# A minibinder against UPF0102 protein DLH72_00520

The target is UPF0102 protein DLH72_00520, from an unclassified Candidatus Gracilibacteria organism.

Target sequence, possibly a single domain: MQKTTKQKGDKGELIAIKYLKSKGYDILDTNFKFGRFGEVDIIAEKEEFIYFFEVKYRENKKFGEPEESITKNKLQKFRQTIEFYVLKNNLDFEKIKFEVITILKEEKSYKLKHYKNLEI

Starting binder: MKKLTLDELVEALQKKYGLNFNYYEEETIDENGNVISKQKPSVRFKGNVYPFEDEDEAKDFLEELYEELLEEEAQ

The two are predicted to dock like this:
Amino acid sequence: MQKTTKQKGDKGELIAIKYLKSKGYDILDTNFKFGRFGEVDIIAEKEEFIYFFEVKYRENKKFGEPEESITKNKLQKFRQTIEFYVLKNNLDFEKIKFEVITILKEEKSYKLKHYKNLEI
Amino acid sequence: MKKLTLDELVEALQKKYGLNFNYYEEETIDENGNVISKQKPSVRFKGNVYPFEDEDEAKDFLEELYEELLEEEAQ
């Protein structure tokens, strides 16, 4: 049975959610979309901060490439979606964080990397 | 030849070129559910995120990057 892009994305998100819960995060939303502007994979809360996560799941490693590359256009879409969520829920713009979780599936293990406090 | 510390190098690159230096959490979860957690350095520069195994590796990368950027400005 072949895995689709959606099936791989769902698996990565489940692993990330389990990790975040184990670190004391409360999951507020998943796959939050703002029309055609963009999407945020996971929104969570911990200690007065709201965290917006991008999750990447890979089953192989590509040589010669950076671990994560966020283009200018993708960053703008993230910012627009985050701003909408913050305004819609009357949140404090000074108490939000953008972070990335990458998950590499290895034959008998997972390697998860959590990059904190990325500027947008 | 005067050698910068990691902190001095990060400060210079952050101020002049907008480089971000931070630490990421790495967890390896084996087939039995055993978890190994480590903190390792990373750099974000021009939209790319680069992980490193330790501070020595990160410092080597930043030294080379800084020299290259200074040479480009001198032209």

Nothing was measured in the lab, so every structure and every effect on binding here is a computed prediction.

## The binder's first and second strands, and valine in the third

The first mutant, N20Q, leaves predicted affinity about where it was. N20, in the binder's first strand, has no steady contact with the target, while the longer glutamine reaches the target's E119. That touch alone seems to be worth little, and the starting binder remains the working design.

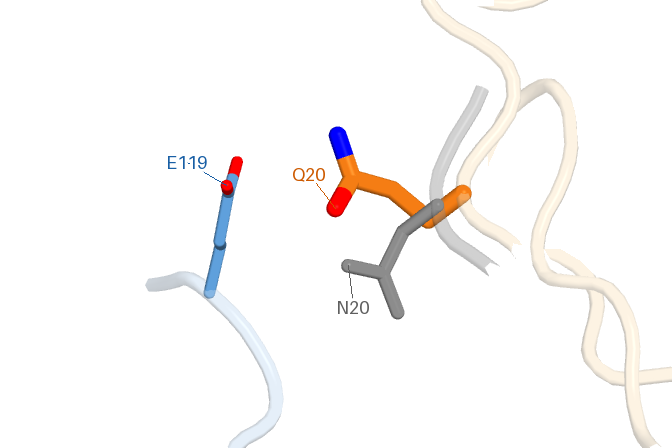
N20Q beside the target's E119, with the old side chain in gray, the new one in orange and target residues in blue. Here and below, any dashes link polar atoms that lie close in one sampled model; the text goes by what most predictions agree on, which may be fewer bonds.

With R44K and V49E together, predicted affinity falls. R44, in the second strand, normally lies against the target's L118 and hydrogen-bonds to the backbone of E119. V49, in the third, makes backbone hydrogen bonds with the target's E67 and E68 and rests against E68 and Y115. The mutant cannot be placed reliably, so its contacts are unknown. A new carboxylate beside two target glutamates is a plausible liability, but lysine may also be a poor substitute for arginine.

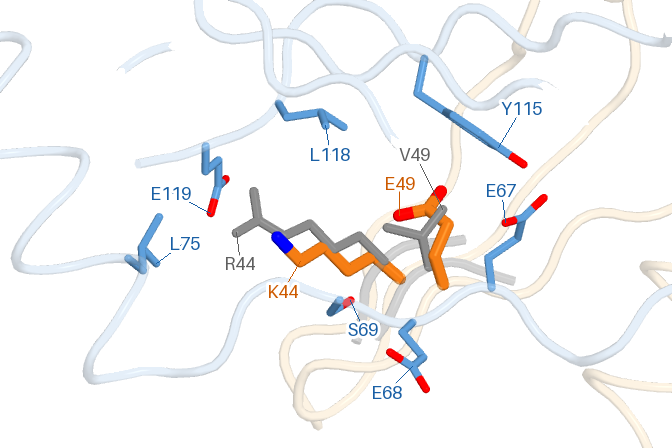
V49E and R44K, with target residues including E67, E68, Y115, L118 and E119.

## The loop after the first strand

E31D makes no appreciable difference to predicted affinity. E31 sits in this binder loop, touching the target's K108 and sharing a backbone hydrogen bond with it. Aspartate keeps the touch but loses the bond, and the binder's E26 slips off the target's K113. Both losses appear affordable.

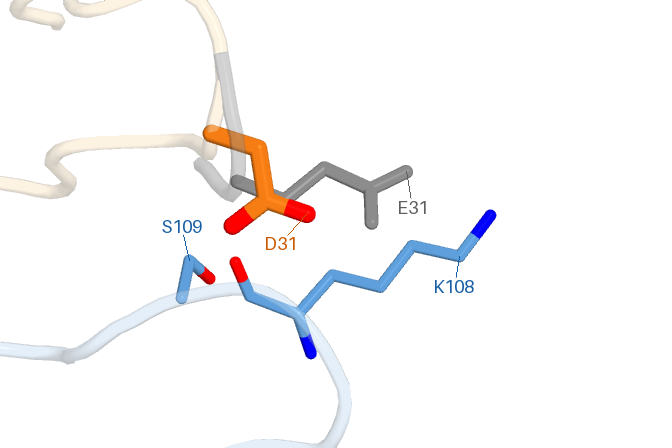
E31D near the target's K108 and S109.

Reversing the charge with E31K also leaves predicted affinity level. Lysine keeps both the backbone bond and the contact with the target's K108. Since either charge is tolerated next to that lysine, electrostatics probably matter little here. The working design keeps E31.

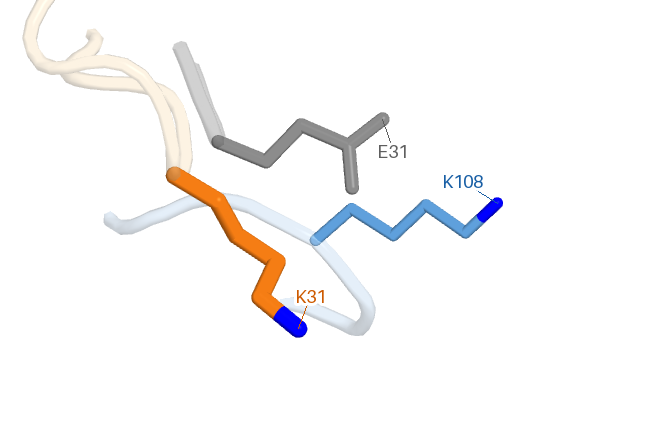
E31K next to the target's K108.

## Along the first and third strands

Predicted affinity falls sharply for Y24T with E25Q. In the working design, Y24 lies across the target's K113 and Y115. E25 pairs its backbone with the target's H114, and its side chain rests on K116 and forms a salt bridge with it. The mutant has no dependable placement. Threonine cannot cover as much surface as an aromatic ring and glutamine cannot form a salt bridge, so either mutation could contribute.

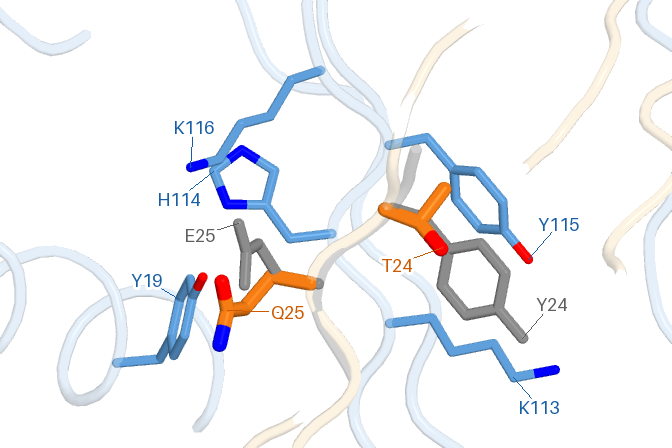
Y24T and E25Q, with the target's Y19 and K113 through K116.

The pair E27I and P51D lowers predicted affinity. E27 pairs its backbone with the target's L112 and reaches over to a helix, touching Y19 and forming a salt bridge with K23. P51, in the binder's third strand, sits against the target's E67 and Y115. The model finds no convincing complex for the mutant. Isoleucine gives up the charge pair and aspartate would bring an acid close to E67, but their effects cannot be separated.

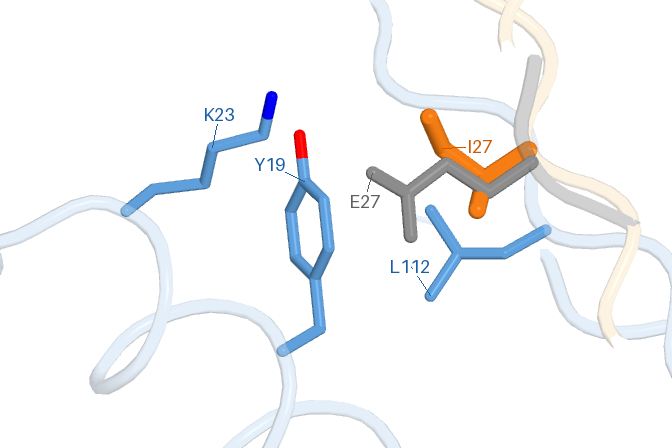
E27I with the target's Y19, K23 and L112.

E26W alone brings a large fall in predicted affinity. E26 lies between the target's K111 and K113, a natural setting for a flexible, acidic side chain. With tryptophan, the binder no longer docks in a trustworthy way. The rigid indole may be too bulky for this spot.

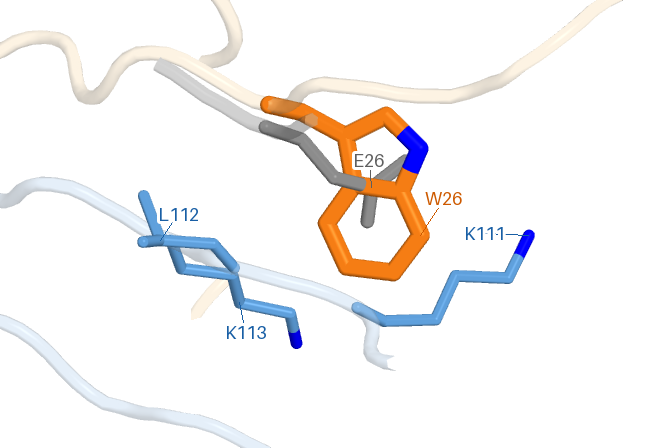
E26W with the target's K111, L112 and K113.

When E26N is combined with D30W, predicted affinity holds steady. Asparagine only grazes the target's L112 and K113. At position 30, where aspartate hardly reaches the target's K108 and S109, tryptophan settles against both. The acid at 26 is therefore dispensable in this pairing, which fits bulk being the problem with W26, although W30 could be offsetting a loss. Neither mutation is kept.

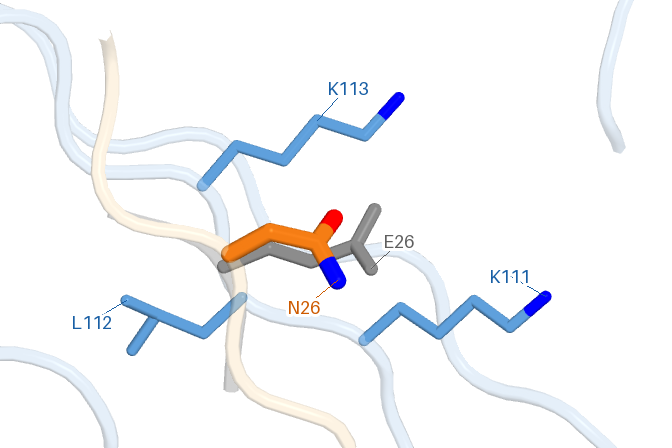
E26N with the target's K111, L112 and K113.

For E31Q with Y50F, predicted affinity falls steeply. E31 normally meets the target's K108, and Y50, in the third strand, leans on the target's P66. No reliable structure emerges for the mutant. Because position 31 accepts aspartate and lysine, suspicion falls on the missing tyrosine hydroxyl. Y50F is never tested alone, however, and the contacts do not explain so large an effect.

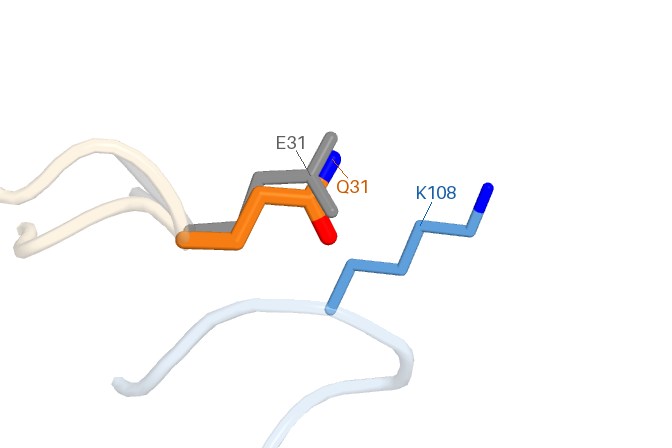
E31Q beside the target's K108.

Combining E25T with V49H reduces predicted affinity. T25 keeps the backbone bond to the target's H114 but loses both the contact and the salt bridge with K116. H49 still touches the target's Y115, but no longer rests on E68 or pairs with the backbone of E67 and E68. Nearby, the binder's G47 and R44 lose their hydrogen bonds to the target's I70 and E119, and S42 leaves Y115. That cluster of losses suggests histidine unsettles the third-strand side of the interface, though T25 may share the cost.

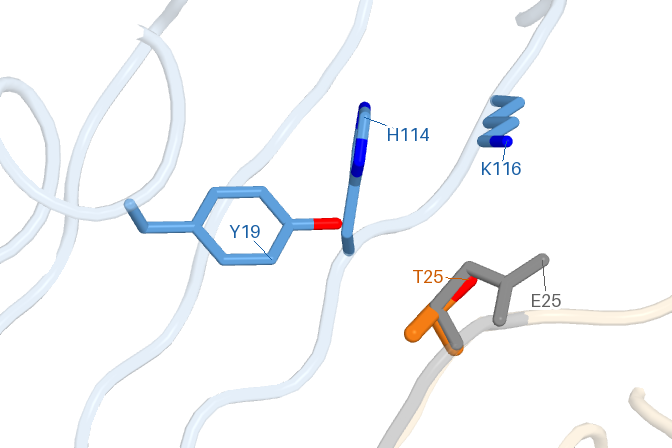
E25T with the target's Y19, H114 and K116.

Predicted affinity rises with K2R and V49I. Position 2 lies in a binder loop and has no steady target contact with either residue. I49 preserves valine's backbone bonds to the target's E67 and E68 and its contacts with E68 and Y115, and now reaches L118 too. Isoleucine is β-branched like valine, which suits a strand, and its extra carbon adds hydrophobic surface. It is the likelier source of the gain, though not tested separately. Both mutations enter the working design.

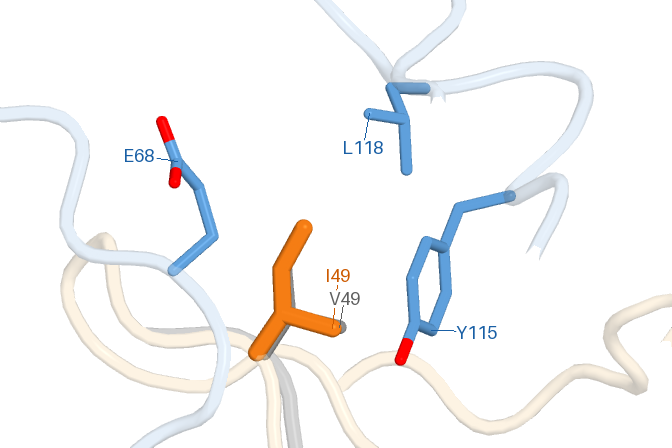
V49I with the target's E68, Y115 and L118.

## Around the target's C-terminal end

Q14R raises predicted affinity. Q14, in the binder's first helix, has no stable target contact, whereas arginine lies against the target's E119 and forms a salt bridge with it. The binder also shifts. Its D7 gains a salt bridge to the target's K97 and a contact with N117, and its E11 hydrogen-bonds to N117. In exchange, E27, S42 and R44 lose their contacts with the target's Y19, Y115 and L118, respectively. The new charge pair seems to draw the helix into the interface, and R14 is carried forward.

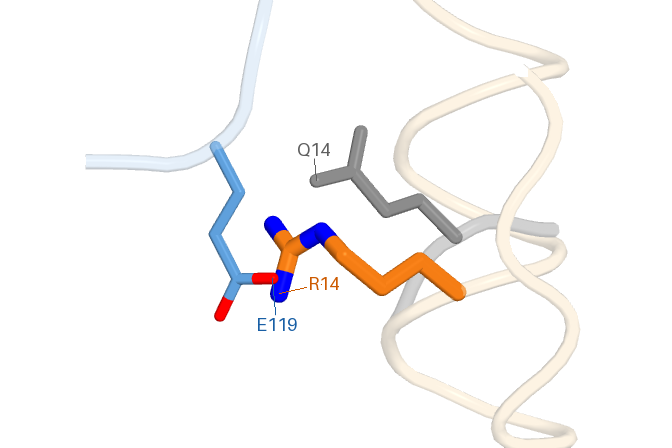
Q14R and the target's E119, with the old binder laid onto the new pose.

On this background, N20Q makes predicted affinity fall. N20 only brushes the target's E119, while Q20 rests against it and adds a hydrogen bond. But the binder moves again, and D7 and E11 lose their hold on the target's K97 and N117. E27 regains the target's Y19, and E31 its contact and backbone bond with K108, apparently without making up the difference. A better local contact can come with a less favorable arrangement overall, and N20 stays.

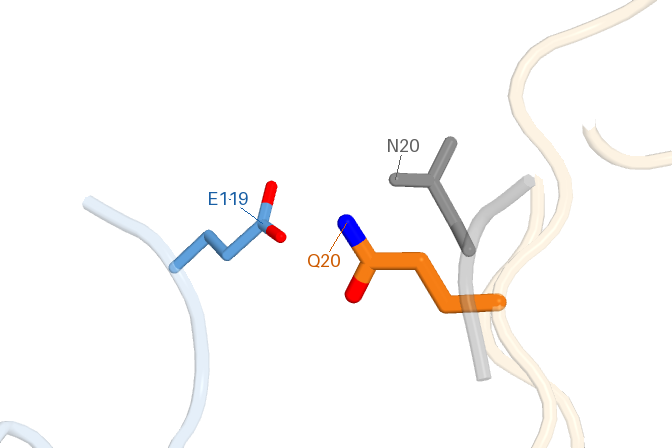
N20Q with the target's E119.

N22T with Y23G sends predicted affinity far down. In the current pose, the binder's N22 touches the target's L118, while Y23 lies against K116 and pairs with its backbone. The mutant's position on the target is too uncertain to interpret. Glycine removes the ring and tends to destabilize a β-strand, so it could undermine the pairing, although threonine's part is unknown.

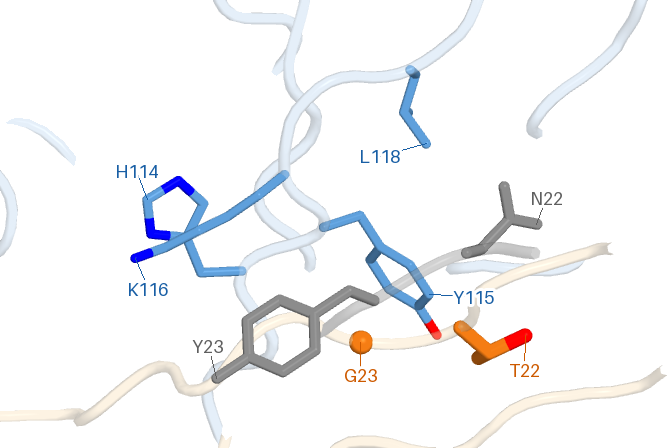
N22T and Y23G, laid onto the earlier design's pose, with the target's H114, Y115, K116 and L118.

Predicted affinity is essentially unchanged by N22H. Histidine keeps asparagine's contact with the target's L118 and adds one with Y115. There seems to be room for a ring here but little reward for this one, and the working design retains N22.

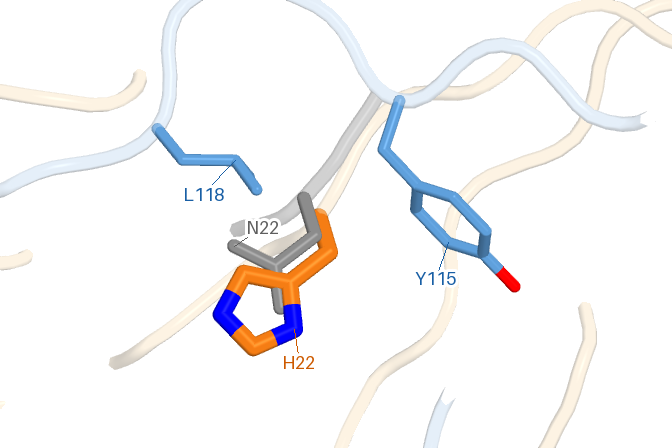
N22H with the target's Y115 and L118.

With E25I and R44F, predicted affinity goes up. I25 keeps the backbone bond to the target's H114 and trades the K116 salt bridge for nonpolar contact with that lysine. R44 by now scarcely touches the target's E67, whereas F44 lies against L118 and I120, good hydrophobic partners for a phenyl ring.

The binder shifts as well. D7 and E11 let go of the target's K97 and N117, while N20 settles against E119 and hydrogen-bonds to its backbone, and N22 bonds to the backbone of K116. Better nonpolar packing probably helps, but neither mutation can be credited alone. Both join the working design.

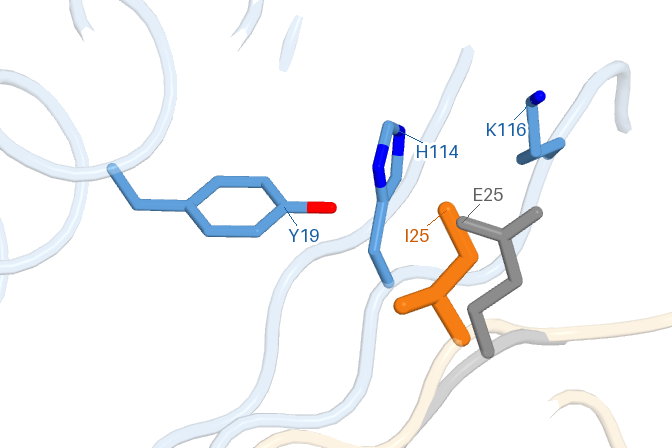
E25I with the target's Y19, H114 and K116.

Introduced into this design, N20Q makes predicted affinity rise, and it is kept. Glutamine preserves asparagine's contact and hydrogen bond with the target's E119 and adds a bond to the backbone of N117. The same mutation is neutral in the starting binder and unfavorable just after Q14R. The likely difference is that position 20 is now already seated against the target, so a longer amide can reach a second partner with no helix contacts from D7 and E11 left to lose.

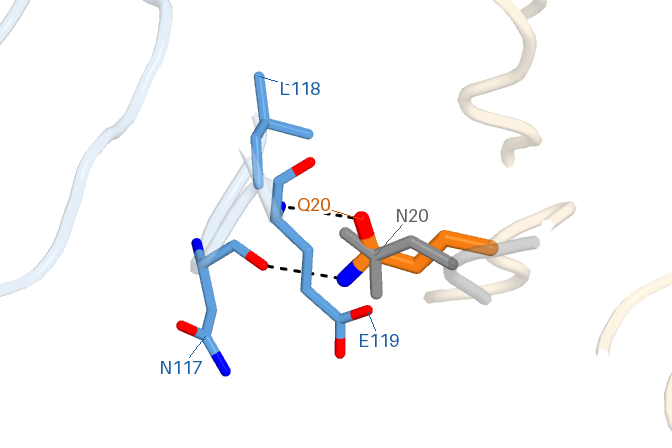
N20Q with the target's N117, L118 and E119.

## What this target wants from a binder

The best design carries K2R, Q14R, N20Q, E25I, R44F and V49I. Its predicted affinity is far above that of the starting binder, and its modelled interface is confident.

Final binder: MRKLTLDELVEALRKKYGLQFNYYIEETIDENGNVISKQKPSVFFKGNIYPFEDEDEAKDFLEELYEELLEEEAQ

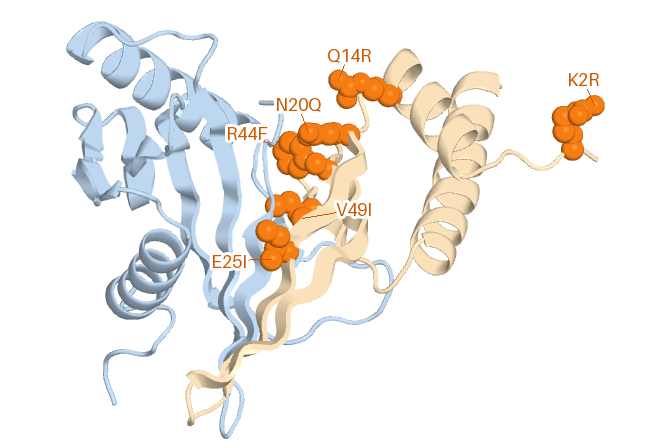
The whole final complex, with the target in pale blue, the binder in pale orange and side chains that differ from the start as orange spheres.

The predictions favor a binder that pairs backbone to backbone with two stretches of the target. Binder residues 25, 27, 29 and 31 bond to the target's H114, L112, Y110 and K108, while 47 and 49 bond to I70, E67 and E68.

Between those stretches, the models favor nonpolar side chains. In the final design, F44 covers the target's L118 and I120, I49 reaches V100 and Y115, and Y24 and P51 also meet Y115. I25 lies along the target's K116, so a salt bridge there appears optional.

Polar side chains suit the margins: binder E27 opposite the target's K23, a slim residue at 26 between K111 and K113, and Q20 against the backbone of N117 and E119 once the pose allows it. R14 raises predicted affinity when introduced, though its salt bridge is not among the final contacts. Position 31 tolerates either charge.

The clearest thing to avoid is tryptophan at binder position 26. On the weaker evidence of paired mutations, the predictions also argue against glutamate or histidine at 49, glycine at 23, an acid at 51, and giving up Y24, E27 or the hydroxyl of Y50. Near the target's C-terminal end, a mutation's predicted value depends on the pose, so it is worth retesting whenever the binder shifts.